A glutamate on one of the target's helices sits in the middle of this binding site, with a hydrophobic patch on one side and charged neighbours on the other. The target is a RelE/ParE family toxin from a type II toxin-antitoxin system of Asticcacaulis, and the binder is a 114-residue nanobody. All structures and binding effects described here are computed, and none has been measured in a laboratory.

Target sequence: MKVILSPRALSDLMDIAGYIAADNPRRAVSFTDEIEVRCRKLGDMPSAGLLFDEEAGVRRVTHARYNIYYRINTDHVRILRILHGARQVGEDDI

Starting binder: QVQLVESGGGLVQAGGSLRLSCAASGSIDGITVSGWYRQAPGKQRELVAAISRGGLTAYADSVKGRFTLSRDNAKNTVYLQMNSLKPEDTAVYYCNVPHGRDYWGQGTQVTVSS

A model of the two together, with the target as the first chain:
Amino acid sequence: MKVILSPRALSDLMDIAGYIAADNPRRAVSFTDEIEVRCRKLGDMPSAGLLFDEEAGVRRVTHARYNIYYRINTDHVRILRILHGARQVGEDDI
Amino acid sequence: QVQLVESGGGLVQAGGSLRLSCAASGSIDGITVSGWYRQAPGKQRELVAAISRGGLTAYADSVKGRFTLSRDNAKNTVYLQMNSLKPEDTAVYYCNVPHGRDYWGQGTQVTVSS
Repeated sequence: MKVILSPRALSDLMDIAGYIAADNPRRAVSFTDEIEVRCRKLGDMPSAGLLFDEEAGVRRVTHARYNIYYRINTDHVRILRILHGARQVGEDDI
Repeated sequence: QVQLVESGGGLVQAGGSLRLSCAASGSIDGITVSGWYRQAPGKQRELVAAISRGGLTAYADSVKGRFTLSRDNAKNTVYLQMNSLKPEDTAVYYCNVPHGRDYWGQGTQVTVSS
């Protein structure tokens, strides 16, 4: 199944990369690659994540300390947000 | 230290095409995620398109189907192919690479006449 990032999720990824790169530029590259790999794996196993918002069909998986929020559409997985796990996230934040 | 050079802007008739380039140089261990932003006079800078290191892309709704982002990791260069240009696309286009400090180029003017 094809994986598509929303503009908001890519902006989240840019923010994460910038945050890590302030202290560790090499880790910023490796970590954002890990997140991308995890996102692509959802194309193979879309139902792997826990339901976060049943009415909106939003699911969540975790990589390290970040949560990846996504939805399963007919022909693709759409990545909605990528947020730090310590952040309080309501359904309106997605 | 990172330097960004945008190029490829110009004046074009509606329906025309331009290809923007963003070349990064300096002490960078590869570009993680990069994006193109644009700012029209009197408006806030907005995300146009972004591409991850592995090639995942996202586009603003206003440019989907008309703009295509690509990257050449060996050259540390990101390209924005802009087709079917509209007067509403008139703006200064900036590339951005997150690297501890937000690095922005000088921008390249795109003007689309009707």

That glutamate, Glu36, faces CDR2, the second of the nanobody's three binding loops. Each mutant is built on the best design so far, called the baseline, and compared with it. Mutations carry forward only when a mutant becomes the new baseline.

The first mutation is Val33 to Phe in CDR1, where valine rests against the target's Leu10, Leu13 and Met14. In our computational screen, it is predicted to leave binding about the same. The ring also reaches target Ala17 and Thr32, but binder Gly54 loses its backbone hydrogen bonds to Glu36 and Arg40, so gains and losses may cancel.

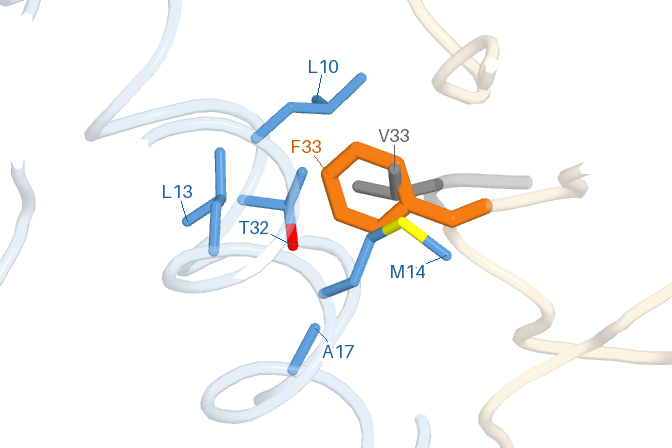
Val33 to Phe, with the old side chain gray, the new one orange, and target Leu10, Leu13, Met14, Ala17 and Thr32 blue. Here and below, any dashes link polar atoms that lie close in one sampled model; the discussion ignores those that don't recur across predictions.

His99 to Lys changes a CDR3 residue that lies against target Pro25. Relative to the baseline, the modelled association is essentially unaltered. Lysine leaves the proline and only grazes target Gly18, suggesting that the histidine's contact is dispensable.

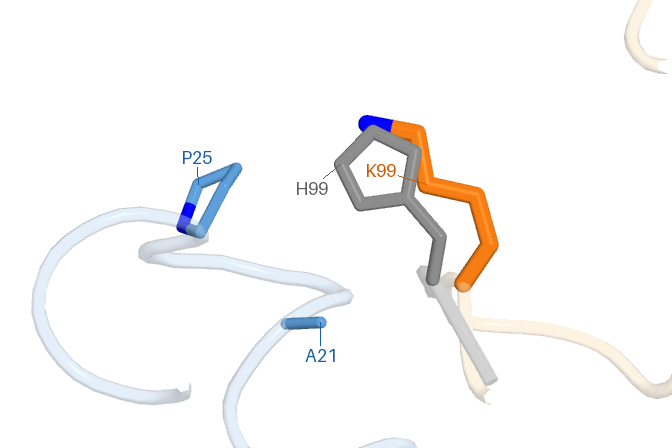
His99 to Lys, with target Ala21 and Pro25.

Gly54 to Phe comes paired with Gly100 to Ser. The backbone of Gly54 hydrogen-bonds to target Glu36 and Arg40, while Gly100 skims target Gly18, Ala21 and Ala22. Introducing the pair lowers the predicted affinity. The complex cannot be modelled reliably, so contacts offer no explanation and neither mutation can be singled out.

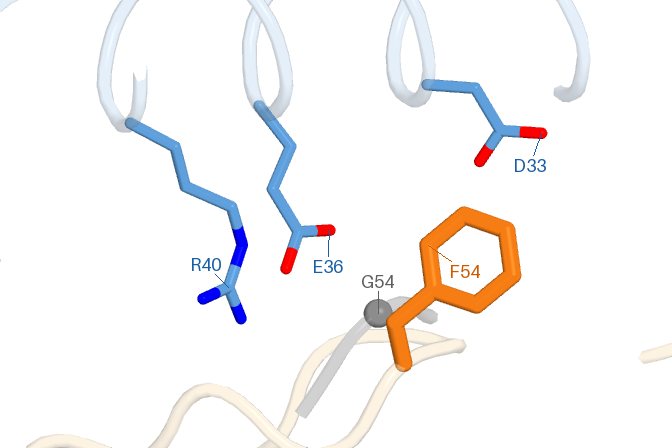
Gly54 to Phe, with target Asp33, Glu36 and Arg40.

Ser52 to Thr alters a CDR2 residue that hydrogen-bonds to target Glu36. When introduced into this binder, it improves predicted binding, and the mutant becomes the baseline. Threonine keeps the bond and also packs against the glutamate. Its extra methyl group probably tightens the fit while the hydroxyl goes on doing its job.

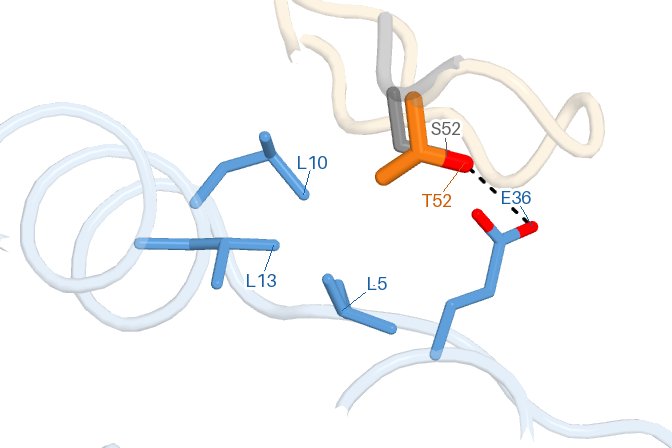
Ser52 to Thr, with target Leu5, Leu10, Leu13 and Glu36.

The next mutant combines Arg53 to Lys with Gly55 to Phe. Arg53 lies on target Val29 and forms a salt bridge with Asp33, and the Gly55 backbone hydrogen-bonds to target Glu36. The computed affinity comes out far behind the baseline's. Lysine keeps the Val29 contact but loses the bridge, and phenylalanine merely brushes Glu36 and Arg40. Either lost polar interaction could contribute.

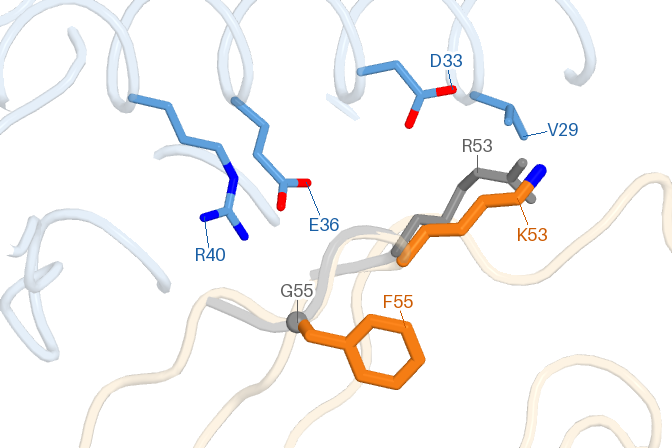
Arg53 to Lys and Gly55 to Phe, with target Val29, Asp33, Glu36 and Arg40.

Ala50 to Ile enlarges a CDR2 side chain that touches target Leu10. Binding is predicted to be impaired. Isoleucine reaches target Ser11 as well, but binder Thr52 stops packing against Glu36. The branched side chain may be too bulky here, nudging the loop out of place.

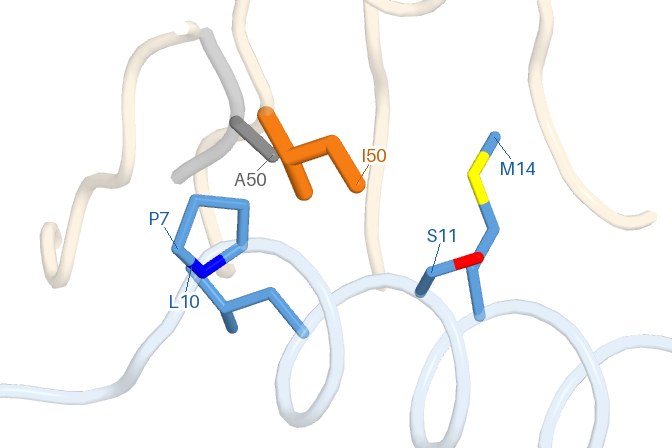
Ala50 to Ile, with target Pro7, Leu10, Ser11 and Met14.

Gly54 to His returns to the glycine whose backbone bonds to target Glu36 and Arg40. Our screen predicts weaker binding. Histidine preserves those bonds, packs against Glu36 and adds a hydrogen bond to target Asp33, so the contacts do not explain the loss.

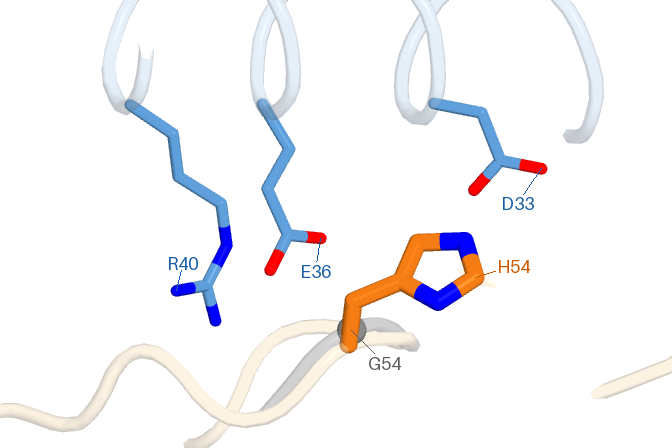
Gly54 to His, with target Asp33, Glu36 and Arg40.

Arg53 to Lys now appears alone, replacing the partner of target Val29 and Asp33. Relative to the baseline, it weakens the modelled association. Lysine makes only glancing contact with target Val29, Asp33 and Glu36. Positive charge alone seems insufficient, perhaps because the salt bridge needs arginine's reach and broad guanidinium group. The earlier double mutant fares worse still, suggesting that Phe55 carries a cost there too.

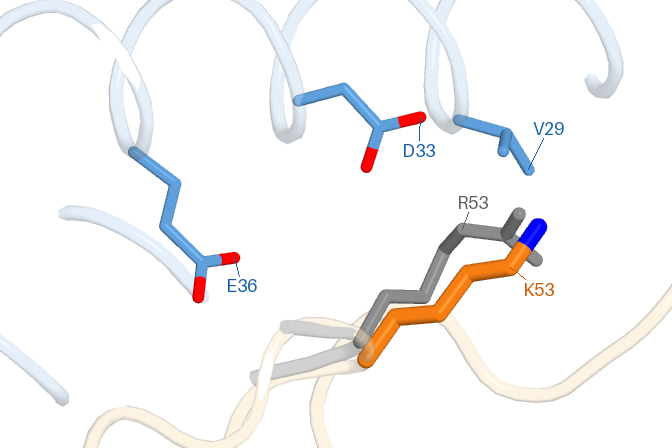
Arg53 to Lys, with target Val29, Asp33 and Glu36.

Asp29 to Glu lengthens a CDR1 residue that packs against target Arg26 and forms a salt bridge with it. Introducing it keeps the expected affinity roughly level. Glutamate makes the same interactions, so the flexible arginine apparently accommodates either acid.

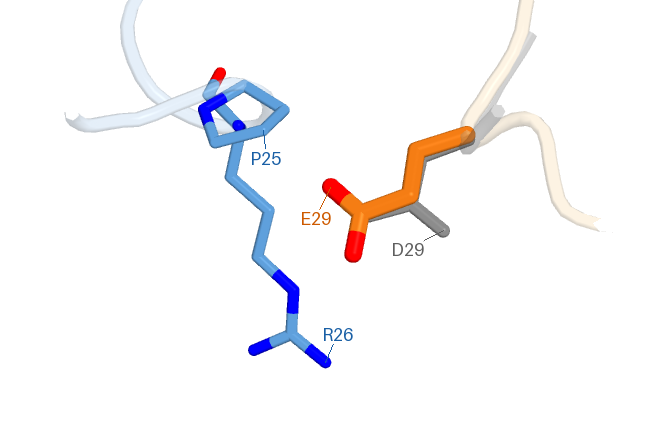
Asp29 to Glu, with target Pro25 and Arg26.

Gly100 to Val adds a side chain where CDR3 skims target Gly18, Ala21 and Ala22. In this binder, it has no appreciable effect on predicted binding. Valine finds no consistent partner, which suggests that the position is peripheral.

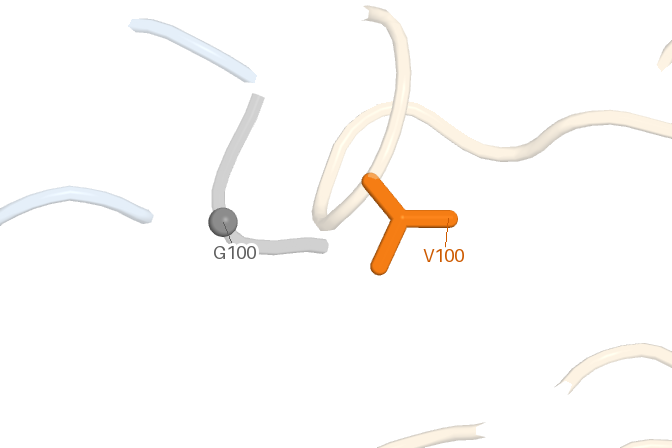
Gly100 to Val, with the old binder overlaid on the new pose and no target residue near enough to draw.

Thr32 to Ile is combined with Gly54 to Arg. The binder's Thr32 touches target Val29, and Gly54 offers its backbone to target Glu36 and Arg40. The predicted affinity comes out far ahead, and both mutations enter the baseline. Isoleucine covers Val29 and the target's own Thr32. Arginine retains the backbone bonds and lies along target Asp33, Glu36 and Val37. Elsewhere, binder Leu47 meets target Leu10, binder Leu56 meets target Val3, and binder Thr57 pairs backbone to backbone with target Leu5. Added hydrophobic packing and a positive charge near acidic residues could both help, but their contributions cannot be separated.

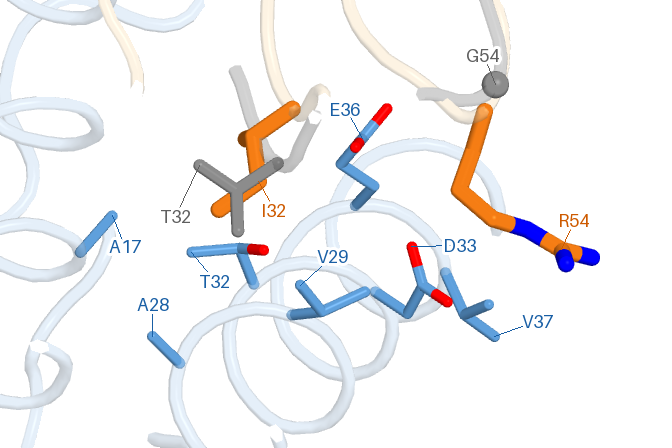
Thr32 to Ile and Gly54 to Arg, with target Val29, Thr32, Asp33, Glu36 and Val37.

Gly55 to Ala adds a methyl group to a residue now in faint contact with target Glu36 and Arg40. Modelled binding is severely impaired. Alanine's backbone bonds to Arg40, but binder Arg54 loses its packing against target Asp33, and binder Asp61 loses its salt bridge with target Arg78. These scattered losses suggest a shift in how the binder sits.

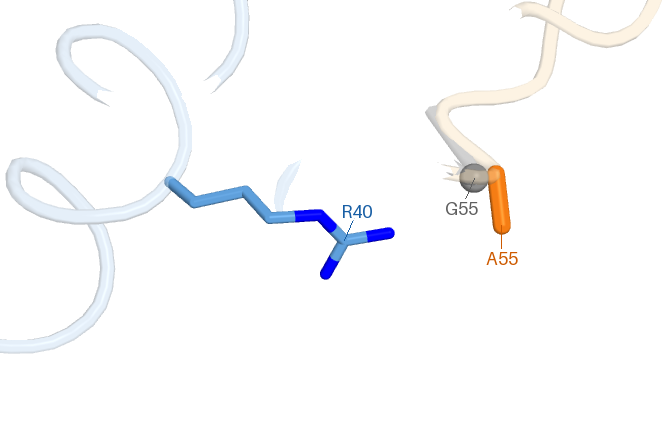
Gly55 to Ala, with target Arg40.

Thr57 to Leu changes the residue whose backbone hydrogen-bonds to that of Leu5, on a target strand. Our screen predicts stronger binding, and Leu57 joins the baseline. The backbone bond persists and no new contact appears, leaving the gain unexplained.

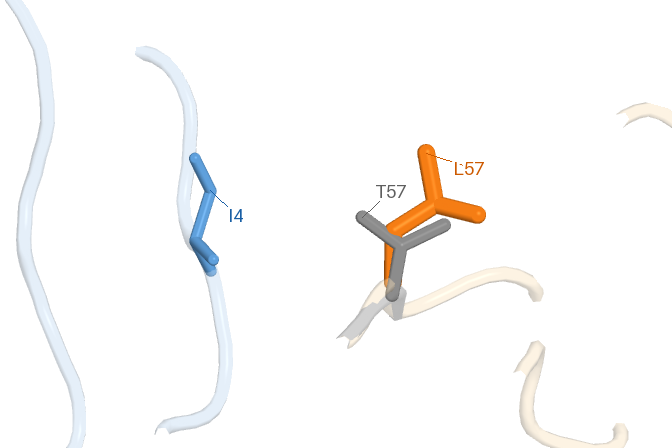
Thr57 to Leu, with target Ile4.

Gly55 to Asp replaces a glycine that, in this baseline, makes a backbone hydrogen bond to target Arg40. The computed association scarcely changes, and aspartate keeps that bond. The alanine result therefore cannot mean that only glycine fits. Aspartate may suit the turn or the nearby positive charge better than alanine does.

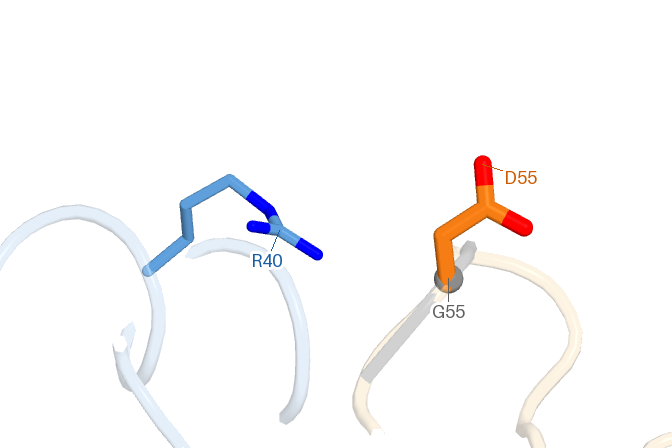
Gly55 to Asp, with target Arg40.

Arg54 to Ser comes with Leu56 to Trp. Arg54 lies along target Asp33, Glu36 and Val37 and bonds through its backbone to Glu36 and Arg40, while Leu56 touches target Val3, Leu5 and Glu36. Introducing both sharply lowers the predicted affinity. Serine offers only a hydrogen bond to Glu36. Tryptophan extends to target Cys39 and Arg40, but binder Leu57 loses its strand pairing, and binder Val33 and Leu47 leave target Leu10. The lost arginine packing, the wedging effect of a large ring, or both may be responsible.

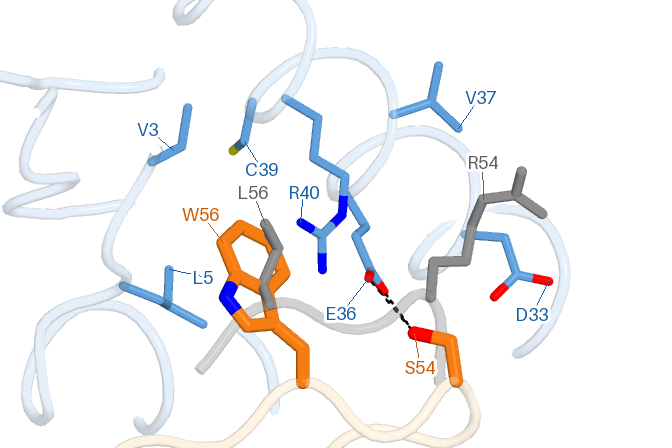
Arg54 to Ser and Leu56 to Trp, with target Val3, Leu5, Asp33, Glu36, Val37, Cys39 and Arg40.

Arg53 to Ser shortens the side chain that covers target Val29 and bridges to Asp33. When introduced into this binder, it greatly impairs predicted binding. Serine hydrogen-bonds to target Glu36 instead, and binder Arg54 takes up a salt bridge with Asp33. That substitute apparently cannot replace the combined packing and charge pairing of Arg53.

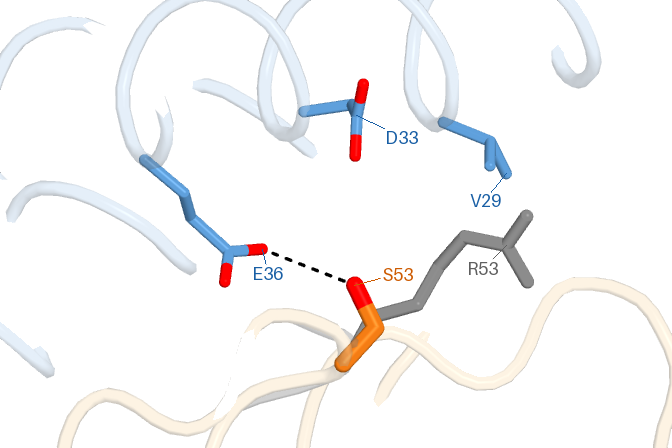
Arg53 to Ser, with target Val29, Asp33 and Glu36.

Pro98 to Leu changes a CDR3 residue resting on target Met14. The mutant's expected affinity comes out ahead, making it the baseline. Leucine touches the same methionine, so the contacts give no clear reason, although a more adaptable hydrophobic side chain may fit it better.

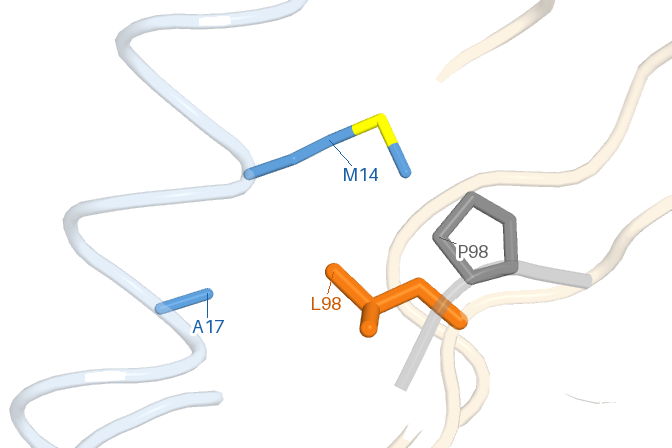
Pro98 to Leu, with target Met14 and Ala17.

Gly55 to Asp recurs on this baseline, where the glycine only brushes target Glu36 and Arg40. Predicted binding is preserved at about the same level, and glycine stays. Aspartate's backbone bonds to Arg40, seemingly for little net benefit.

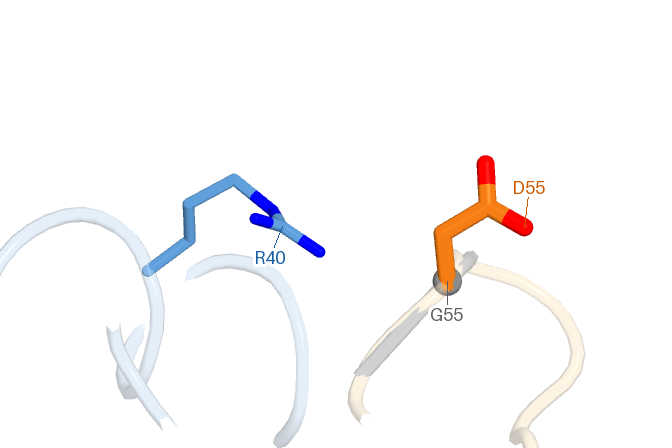
Gly55 to Asp, shown beside target Arg40.

The best design overall carries Thr32 to Ile, Ser52 to Thr, Gly54 to Arg, Thr57 to Leu and Pro98 to Leu. Its interface is confidently modelled, and it is predicted to bind far better than the starting nanobody.

Final binder: QVQLVESGGGLVQAGGSLRLSCAASGSIDGIIVSGWYRQAPGKQRELVAAITRRGLLAYADSVKGRFTLSRDNAKNTVYLQMNSLKPEDTAVYYCNVLHGRDYWGQGTQVTVSS

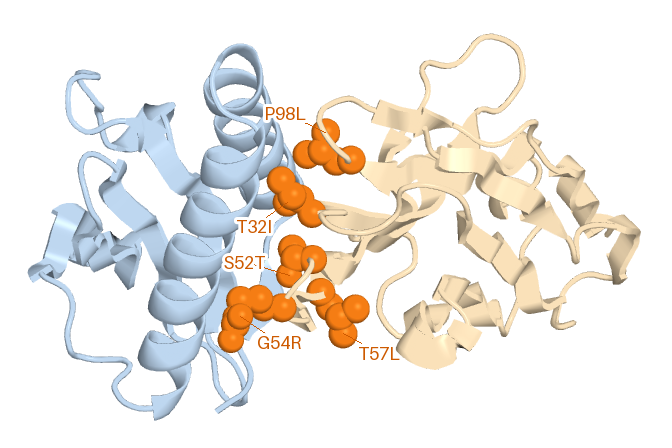
The final complex, with the target pale blue, the binder pale orange and the side chains that differ from the start as orange spheres.

The predictions favor a binder whose CDR2 fits closely around the target's Asp33 and Glu36. In binder numbering, that means threonine at 52 to bond with Glu36, arginine at 53 to bridge to Asp33, and a backbone at 54 that bonds to Glu36 and Arg40. Arginine at 54 is favored together with isoleucine at 32, which covers target Val29. Leucines at 56 and 57 engage the target's strand, the first through its side chain and the second through its backbone. The patch around target Leu10 and Met14 suits aliphatic residues, supplied by the binder's Val33, Leu47, Ala50, Ala58 and Leu98.

The predictions disfavor lysine or serine at binder position 53, isoleucine at 50, histidine at 54 and alanine at 55. Mutants with phenylalanine at 54 or 55, or tryptophan at 56, also fall behind, though each carries a second mutation. The single changes at 29, 33, 99 and 100, and aspartate at 55, are tolerated without gain. Extra contacts alone do not ensure better predicted binding, particularly when they disturb the hold of CDR2.